Side chains at the interface of an acyl-CoA thioesterase minibinder

The starting design is a 64-residue minibinder that lays its first strand along a strand of its target, an acyl-CoA thioesterase from Halobacteriales, and rests a helix on the neighbouring surface. Every structure and binding outcome described here comes from computational prediction, not measurement.

Target sequence: MDAEFRFDVEIPVRYRDLDTLGHVNNAVYATYLEQARAAYVDRVLGMDLEDGGMVLASLEIDFRRPVDAAVGSIRVECGAVSVGDSSFRMGYRVRDDDGDGDGDEPAATAESVQVAWDGASSRPLPAAWRESLRAFEPGLS

Starting binder sequence: SPRRLRRIRVHAPALPMSLLEEAIVRAPRLMRARGEDRATVPAPVDFPGRGIVLVPVAVEMTYQ

The predicted pose of the binder on its target:
Amino acid sequence: MDAEFRFDVEIPVRYRDLDTLGHVNNAVYATYLEQARAAYVDRVLGMDLEDGGMVLASLEIDFRRPVDAAVGSIRVECGAVSVGDSSFRMGYRVRDDDGDGDGDEPAATAESVQVAWDGASSRPLPAAWRESLRAFEPGLS
Amino acid sequence: SPRRLRRIRVHAPALPMSLLEEAIVRAPRLMRARGEDRATVPAPVDFPGRGIVLVPVAVEMTYQ
Repeated sequence: MDAEFRFDVEIPVRYRDLDTLGHVNNAVYATYLEQARAAYVDRVLGMDLEDGGMVLASLEIDFRRPVDAAVGSIRVECGAVSVGDSSFRMGYRVRDDDGDGDGDEPAATAESVQVAWDGASSRPLPAAWRESLRAFEPGLS
Repeated sequence: SPRRLRRIRVHAPALPMSLLEEAIVRAPRLMRARGEDRATVPAPVDFPGRGIVLVPVAVEMTYQ
């Protein structure tokens, strides 16, 4: 995944986020991604992720480098990378925010698939979502 | 020292995100005890109006 992202959020790394080696716990990455996804969906689609109109069908996380306690915060870059009939895929890149020379490689990359949901089953993506995603993401066709 | 988890992939029929996150936490321990890098793990899901349902969650792990 080599997408250039137009959206990001900065998230503080808390002491309780760390494992016994002083690195961000693997499970915690999912919560960082959720925060970024919620912010994206609010900003781009104007909706609250917690309202139940969208559910998650898959999540994949690639752990490339550990994140140390010394960073203080991380930055999650994200955006929609493709749009299907009832779903859209998001890509994510997690970066150390301190710029201390860990190189240009992100600490983690991820992808998720969100499905439009009517409370009981999937449904076609609302036209308004499709329009908003295309307007925000120049690479979508 | 233990191998470092490189990638986890979790897939299930449309679920609340917290349930997929919980699978990311619990599945590696269970699958490691069985010597497996791929499995379907039942997850208890409380659906409003339906009660607790066991939903199959596909988990795949790759280590370094």

Backbone hydrogen bonds join binder R6, I8, V10 and A12 to target F63, I61, L59 and A57, respectively. A loop then leads into the binder's helix, where M17, L20, E21, I24 and V25 face the target. Below, target residues are always labelled as such, and all others belong to the binder. Each mutant is made from the running best and compared with it.

What does R4I do at the beginning of the first strand? Predicted affinity is much lower. R4 only grazes target F63 and R64, yet with isoleucine the binder cannot be placed reliably. Such light contacts do not explain so large a loss.

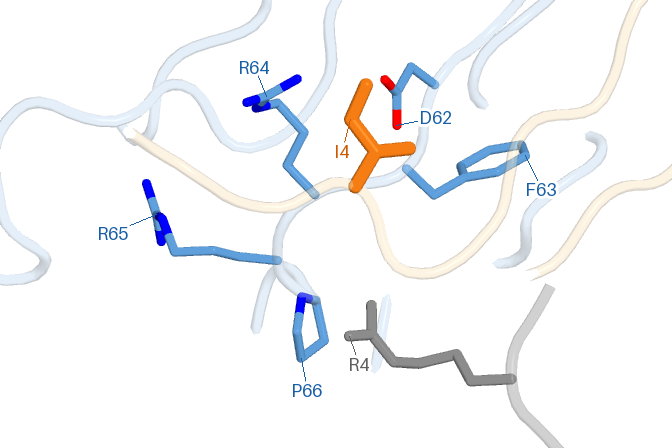
R4I overlaid on the earlier pose, with the old side chain gray, the new one orange, and target D62, F63, R64, R65 and P66 blue. In every panel, a dashed line is a polar contact in that particular model; the text goes by what most predictions agree on, which may be fewer bonds.

How does L5F fare next door? It is a far poorer predicted binder. L5 rests against target F63, while the mutant has no dependable binding geometry. Both side chains are hydrophobic, so the trouble may be the size or rigid shape of the ring.

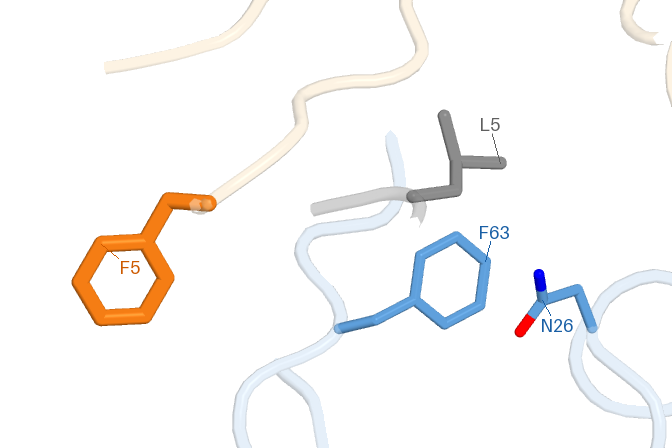
L5F overlaid on the earlier pose, beside target N26 and F63.

What about I24N, in the helix? This mutation is expected to reduce affinity sharply. I24 meets target L59, and with asparagine the binder's placement becomes uncertain. A polar amide is probably a poor partner for that hydrophobic side chain.

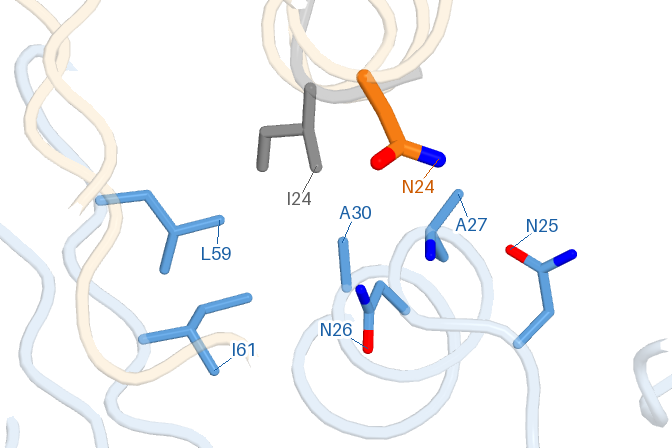
I24N overlaid on the earlier pose, near target A27, A30, L59 and I61.

Back on the strand, what follows from R6F? Predicted binding is about the same. The mutation removes a salt bridge to target D62, but also a positive charge close to target R64. Phenylalanine keeps the backbone hydrogen bond to target F63 and leans against that residue. The binder also shifts, gaining contacts through R3 and R4 while losing some in the helix. These effects may cancel, and the starting design remains the running best.

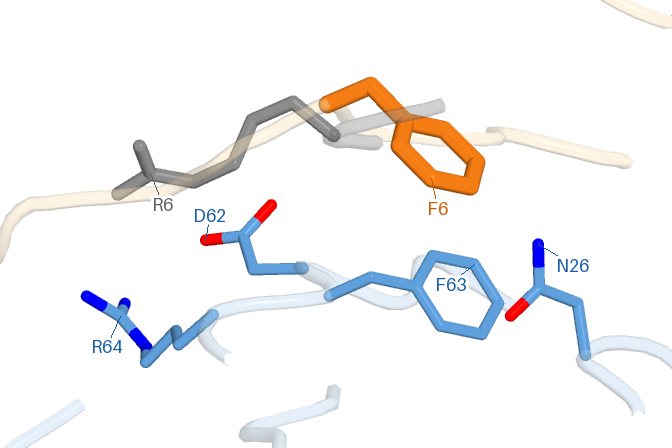
R6F with target N26, D62, F63 and R64.

What happens with P28R, farther along the helix? The modelled interaction gets much stronger. P28 has no consistent target contact, and arginine only brushes target N26. Elsewhere, L5 gains contact with target N26, L20 reaches target A30, and S18 makes a backbone hydrogen bond to target E34. E21 no longer sits close to the like charge of target E34, although R9 and H11 each give up a contact.

Proline lacks the backbone NH that helices use for hydrogen bonding, so replacing it plausibly lets the helix settle better. That may matter more than anything arginine touches. P28R is carried forward.

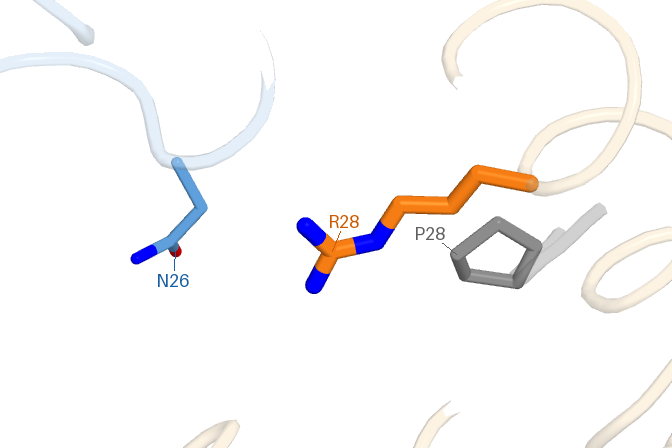
P28R beside target N26.

How does the helix respond to L20M? Predicted affinity is essentially unchanged. Methionine lies against target A30, L56 and L59, just as leucine does. One hydrophobic side chain seems to stand in for another of similar size, and L20 stays.

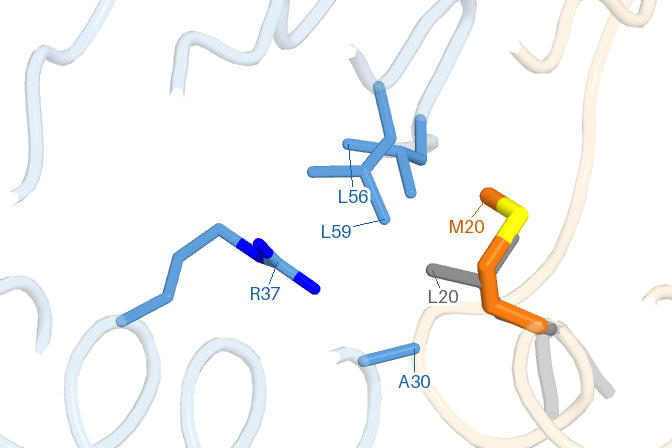
L20M among target A30, R37, L56 and L59.

What does A43I do in the binder's second strand? It is expected to enhance affinity. Neither alanine nor isoleucine holds a contact with the target, and E21 loses one with target V28, so the interface offers no explanation. Isoleucine suits strands and might steady the binder's own fold. The running best now carries P28R/A43I.

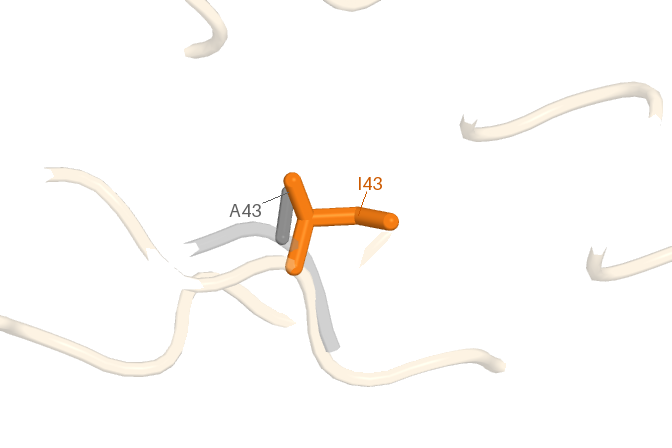
A43I, with no target residue close enough to draw.

And H11R, in the first strand? The modelled interaction is about as strong as before. Histidine sits against target S58, whereas arginine only skims target A57 and S58, and I24 loses contact with target A27. These differences appear to count for little, and H11 is retained.

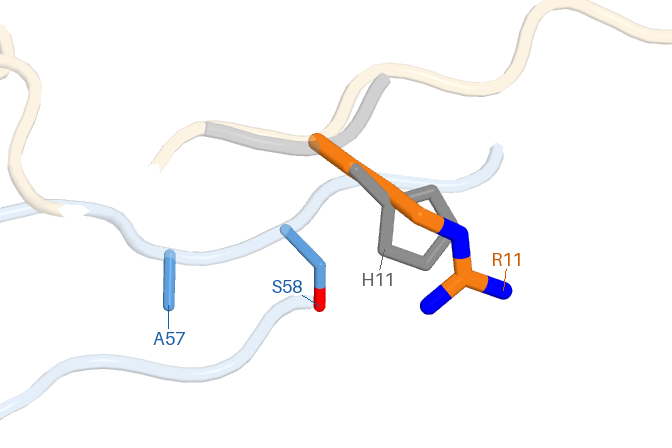
H11R with target A57 and S58.

What comes of R9N? Predicted binding holds level. R9 forms a salt bridge with target E60, and asparagine touches the same residue without supplying a charge. The salt bridge seems dispensable, perhaps because water competes for both partners. The running best is unchanged.

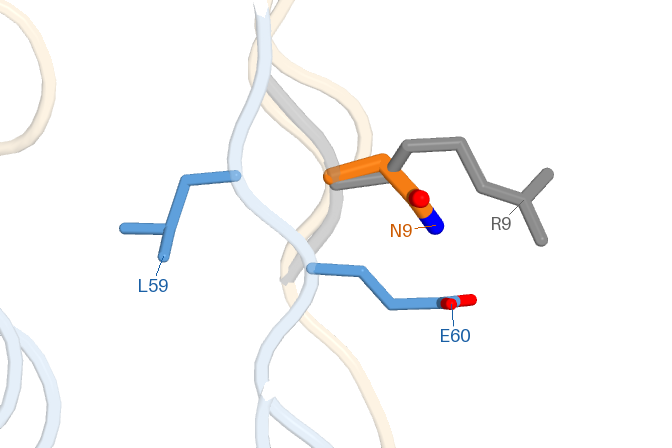
R9N with target L59 and E60.

How does R6V compare? It is an equally good predicted binder, or nearly so, and is not adopted. In the running best, R6 contacts the target only through its backbone hydrogen bond to target F63, which valine makes too.

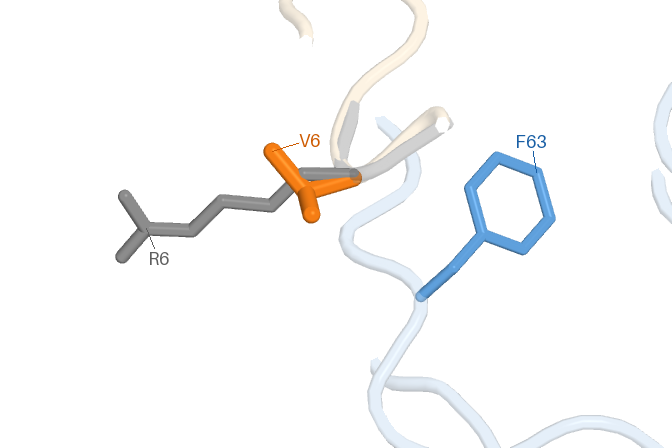
R6V beside target F63.

What is the effect of L20K? Predicted binding is far weaker. Leucine covers target A30, L56 and L59, while lysine finds no lasting contact. E21 regains target V28, but R50 loses its hydrogen bond to the backbone of target A120. The likely problem is the cost of putting a charge against a nonpolar patch.

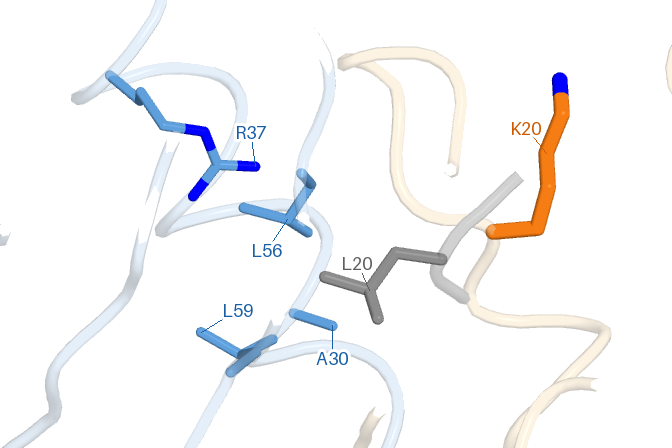
L20K among target A30, R37, L56 and L59.

How about A12L, toward the end of the first strand? The modelled interaction gets much weaker. Leucine keeps alanine's backbone hydrogen bond to target A57 and adds packing against target L56 and A57. However, L15 loses its backbone hydrogen bond to target L56, H11 leaves target S58, and M17 leaves target Q114. The extra bulk appears to pry its neighbours away, costing more than the new contacts return.

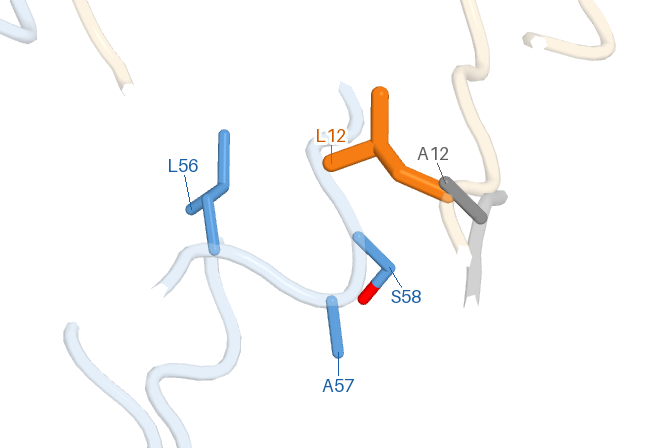
A12L with target L56, A57 and S58.

Where does R6K leave the design? Predicted affinity hardly moves, and R6 stays. Lysine preserves the backbone hydrogen bond to target F63, as phenylalanine and valine do, which suggests that the main chain does the work here.

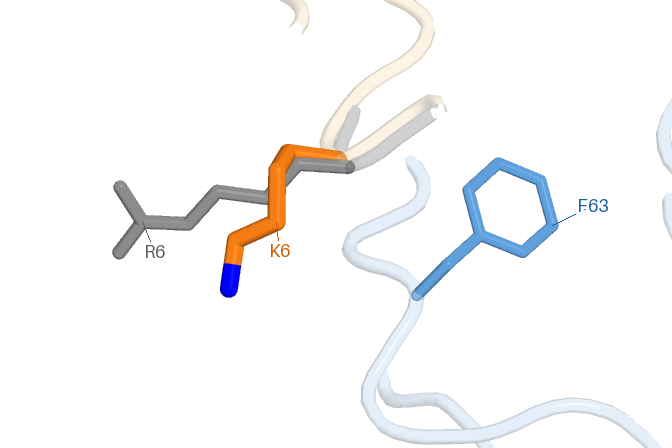
R6K beside target F63.

What does H11N bring? No real change in affinity is expected. Asparagine trades histidine's packing against target S58 for glancing contact with target A57 and S58, much as arginine does. The position seems undemanding, and H11 remains.

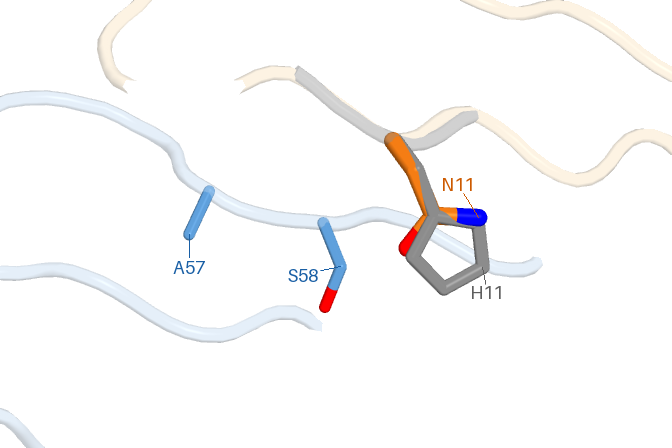
H11N with target A57 and S58.

What happens with M17W, early in the helix? Predicted binding is comparable. Methionine nestles among target R37, L49, M54, V55, L56 and Q114. Tryptophan keeps target R37 and L56 and exchanges the rest for target L33, E34 and S112. The area apparently accommodates a large hydrophobic side chain in more than one way. M17 is kept.

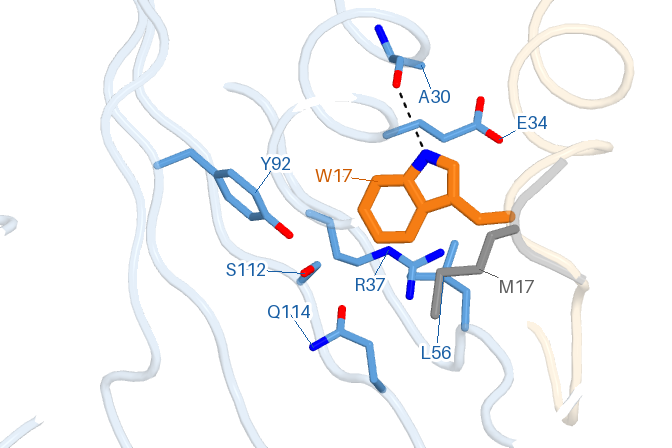
M17W with target E34, R37, L56, S112 and Q114.

How does L5K turn out? Predicted affinity is far lower. L5 now lies against both target N26 and F63, and with lysine no trustworthy pose emerges. Together with L5F, this suggests that the site is particular about both shape and nonpolar character.

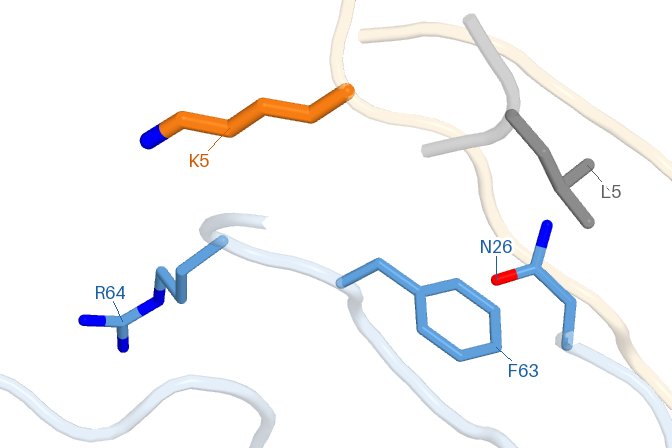
L5K overlaid on the earlier pose, near target N26, F63 and R64.

And R9K? The modelled interaction keeps roughly the same strength. Although still positive, lysine rests against target E60 without arginine's salt bridge. As with R9N, that pairing looks optional, and the running best keeps R9.

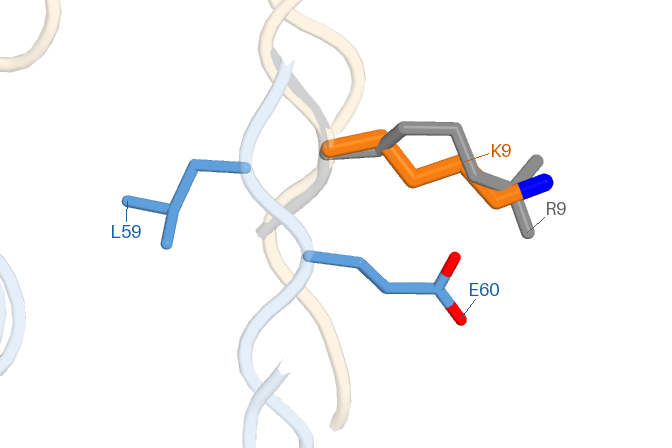
R9K with target L59 and E60.

What does L20Y do? Predicted affinity stays about where it was. Tyrosine retains contact with target L56 and L59, loses target A30, and hydrogen bonds to the backbone of target L56. E21 gains target V28, while A14 parts from target V55 and F47 from target W117. Gains and losses may balance, and the mutation is not carried forward.

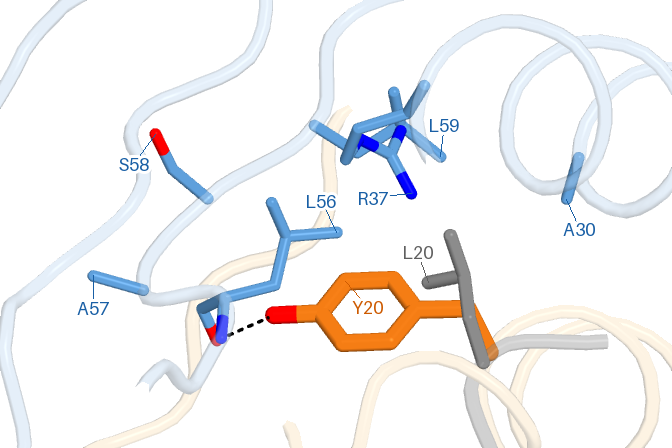
L20Y with target A30, R37, L56, A57, S58 and L59.

How does L20A fare? It is a better predicted binder. Alanine scarcely reaches target A30, L56 and L59, all of which leucine packs against. E21 gains contact with target V28, and S18 loses its backbone hydrogen bond to target E34. The E21 contact also appears with lysine and tyrosine, so it cannot explain the gain alone. Perhaps a small, uncharged side chain lets the helix sit more comfortably, while larger neutral ones are merely tolerated. L20A joins the running best.

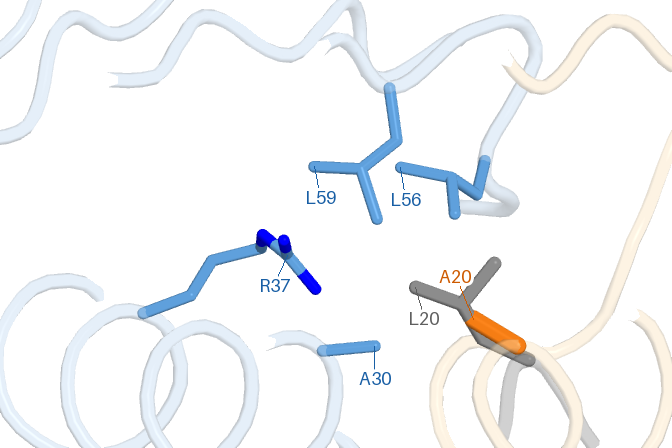
L20A among target A30, R37, L56 and L59.

The best design overall is L20A/P28R/A43I, with much stronger predicted binding than the start.

Final binder sequence: SPRRLRRIRVHAPALPMSLAEEAIVRARRLMRARGEDRATVPIPVDFPGRGIVLVPVAVEMTYQ

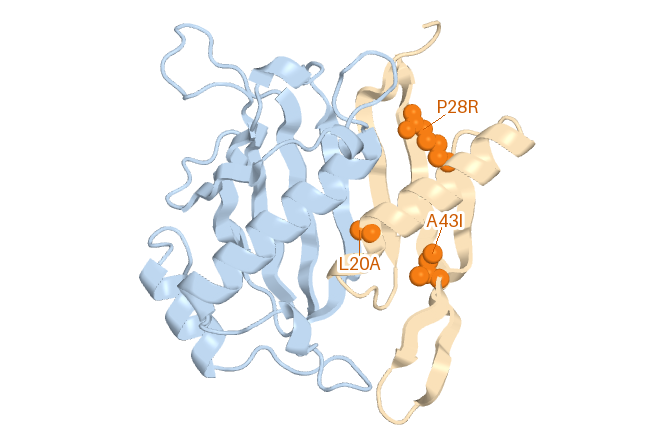
The whole final complex, with the target pale blue, the binder pale orange and the side chains changed by L20A/P28R/A43I as orange spheres.

The predictions favor a binder that pairs its backbone with the target strand from L56 to F63, here through binder R6, I8, V10, A12 and L15. Along that stretch they favor leucine at position 5, against target N26 and F63, and a small side chain at 12. Positions 6, 9 and 11 accept every replacement tried. R7 forms salt bridges with target E60 and D62, though no mutant tests their value.

In the helix, the predictions favor a large hydrophobic residue at 17, an uncharged one at 20 with alanine the best of those tried, a nonpolar one at 24, and arginine over proline at 28. E21 hydrogen bonds to target T31, while A14, F47 and R50 meet the target loop bearing W117 and A120. Arginine at 4 and isoleucine at 43 are also preferred, for reasons the contacts leave open. The changes to avoid, each expected to reduce affinity greatly, are isoleucine at 4, phenylalanine or lysine at 5, leucine's bulk at 12, lysine's charge at 20 and a polar asparagine at 24.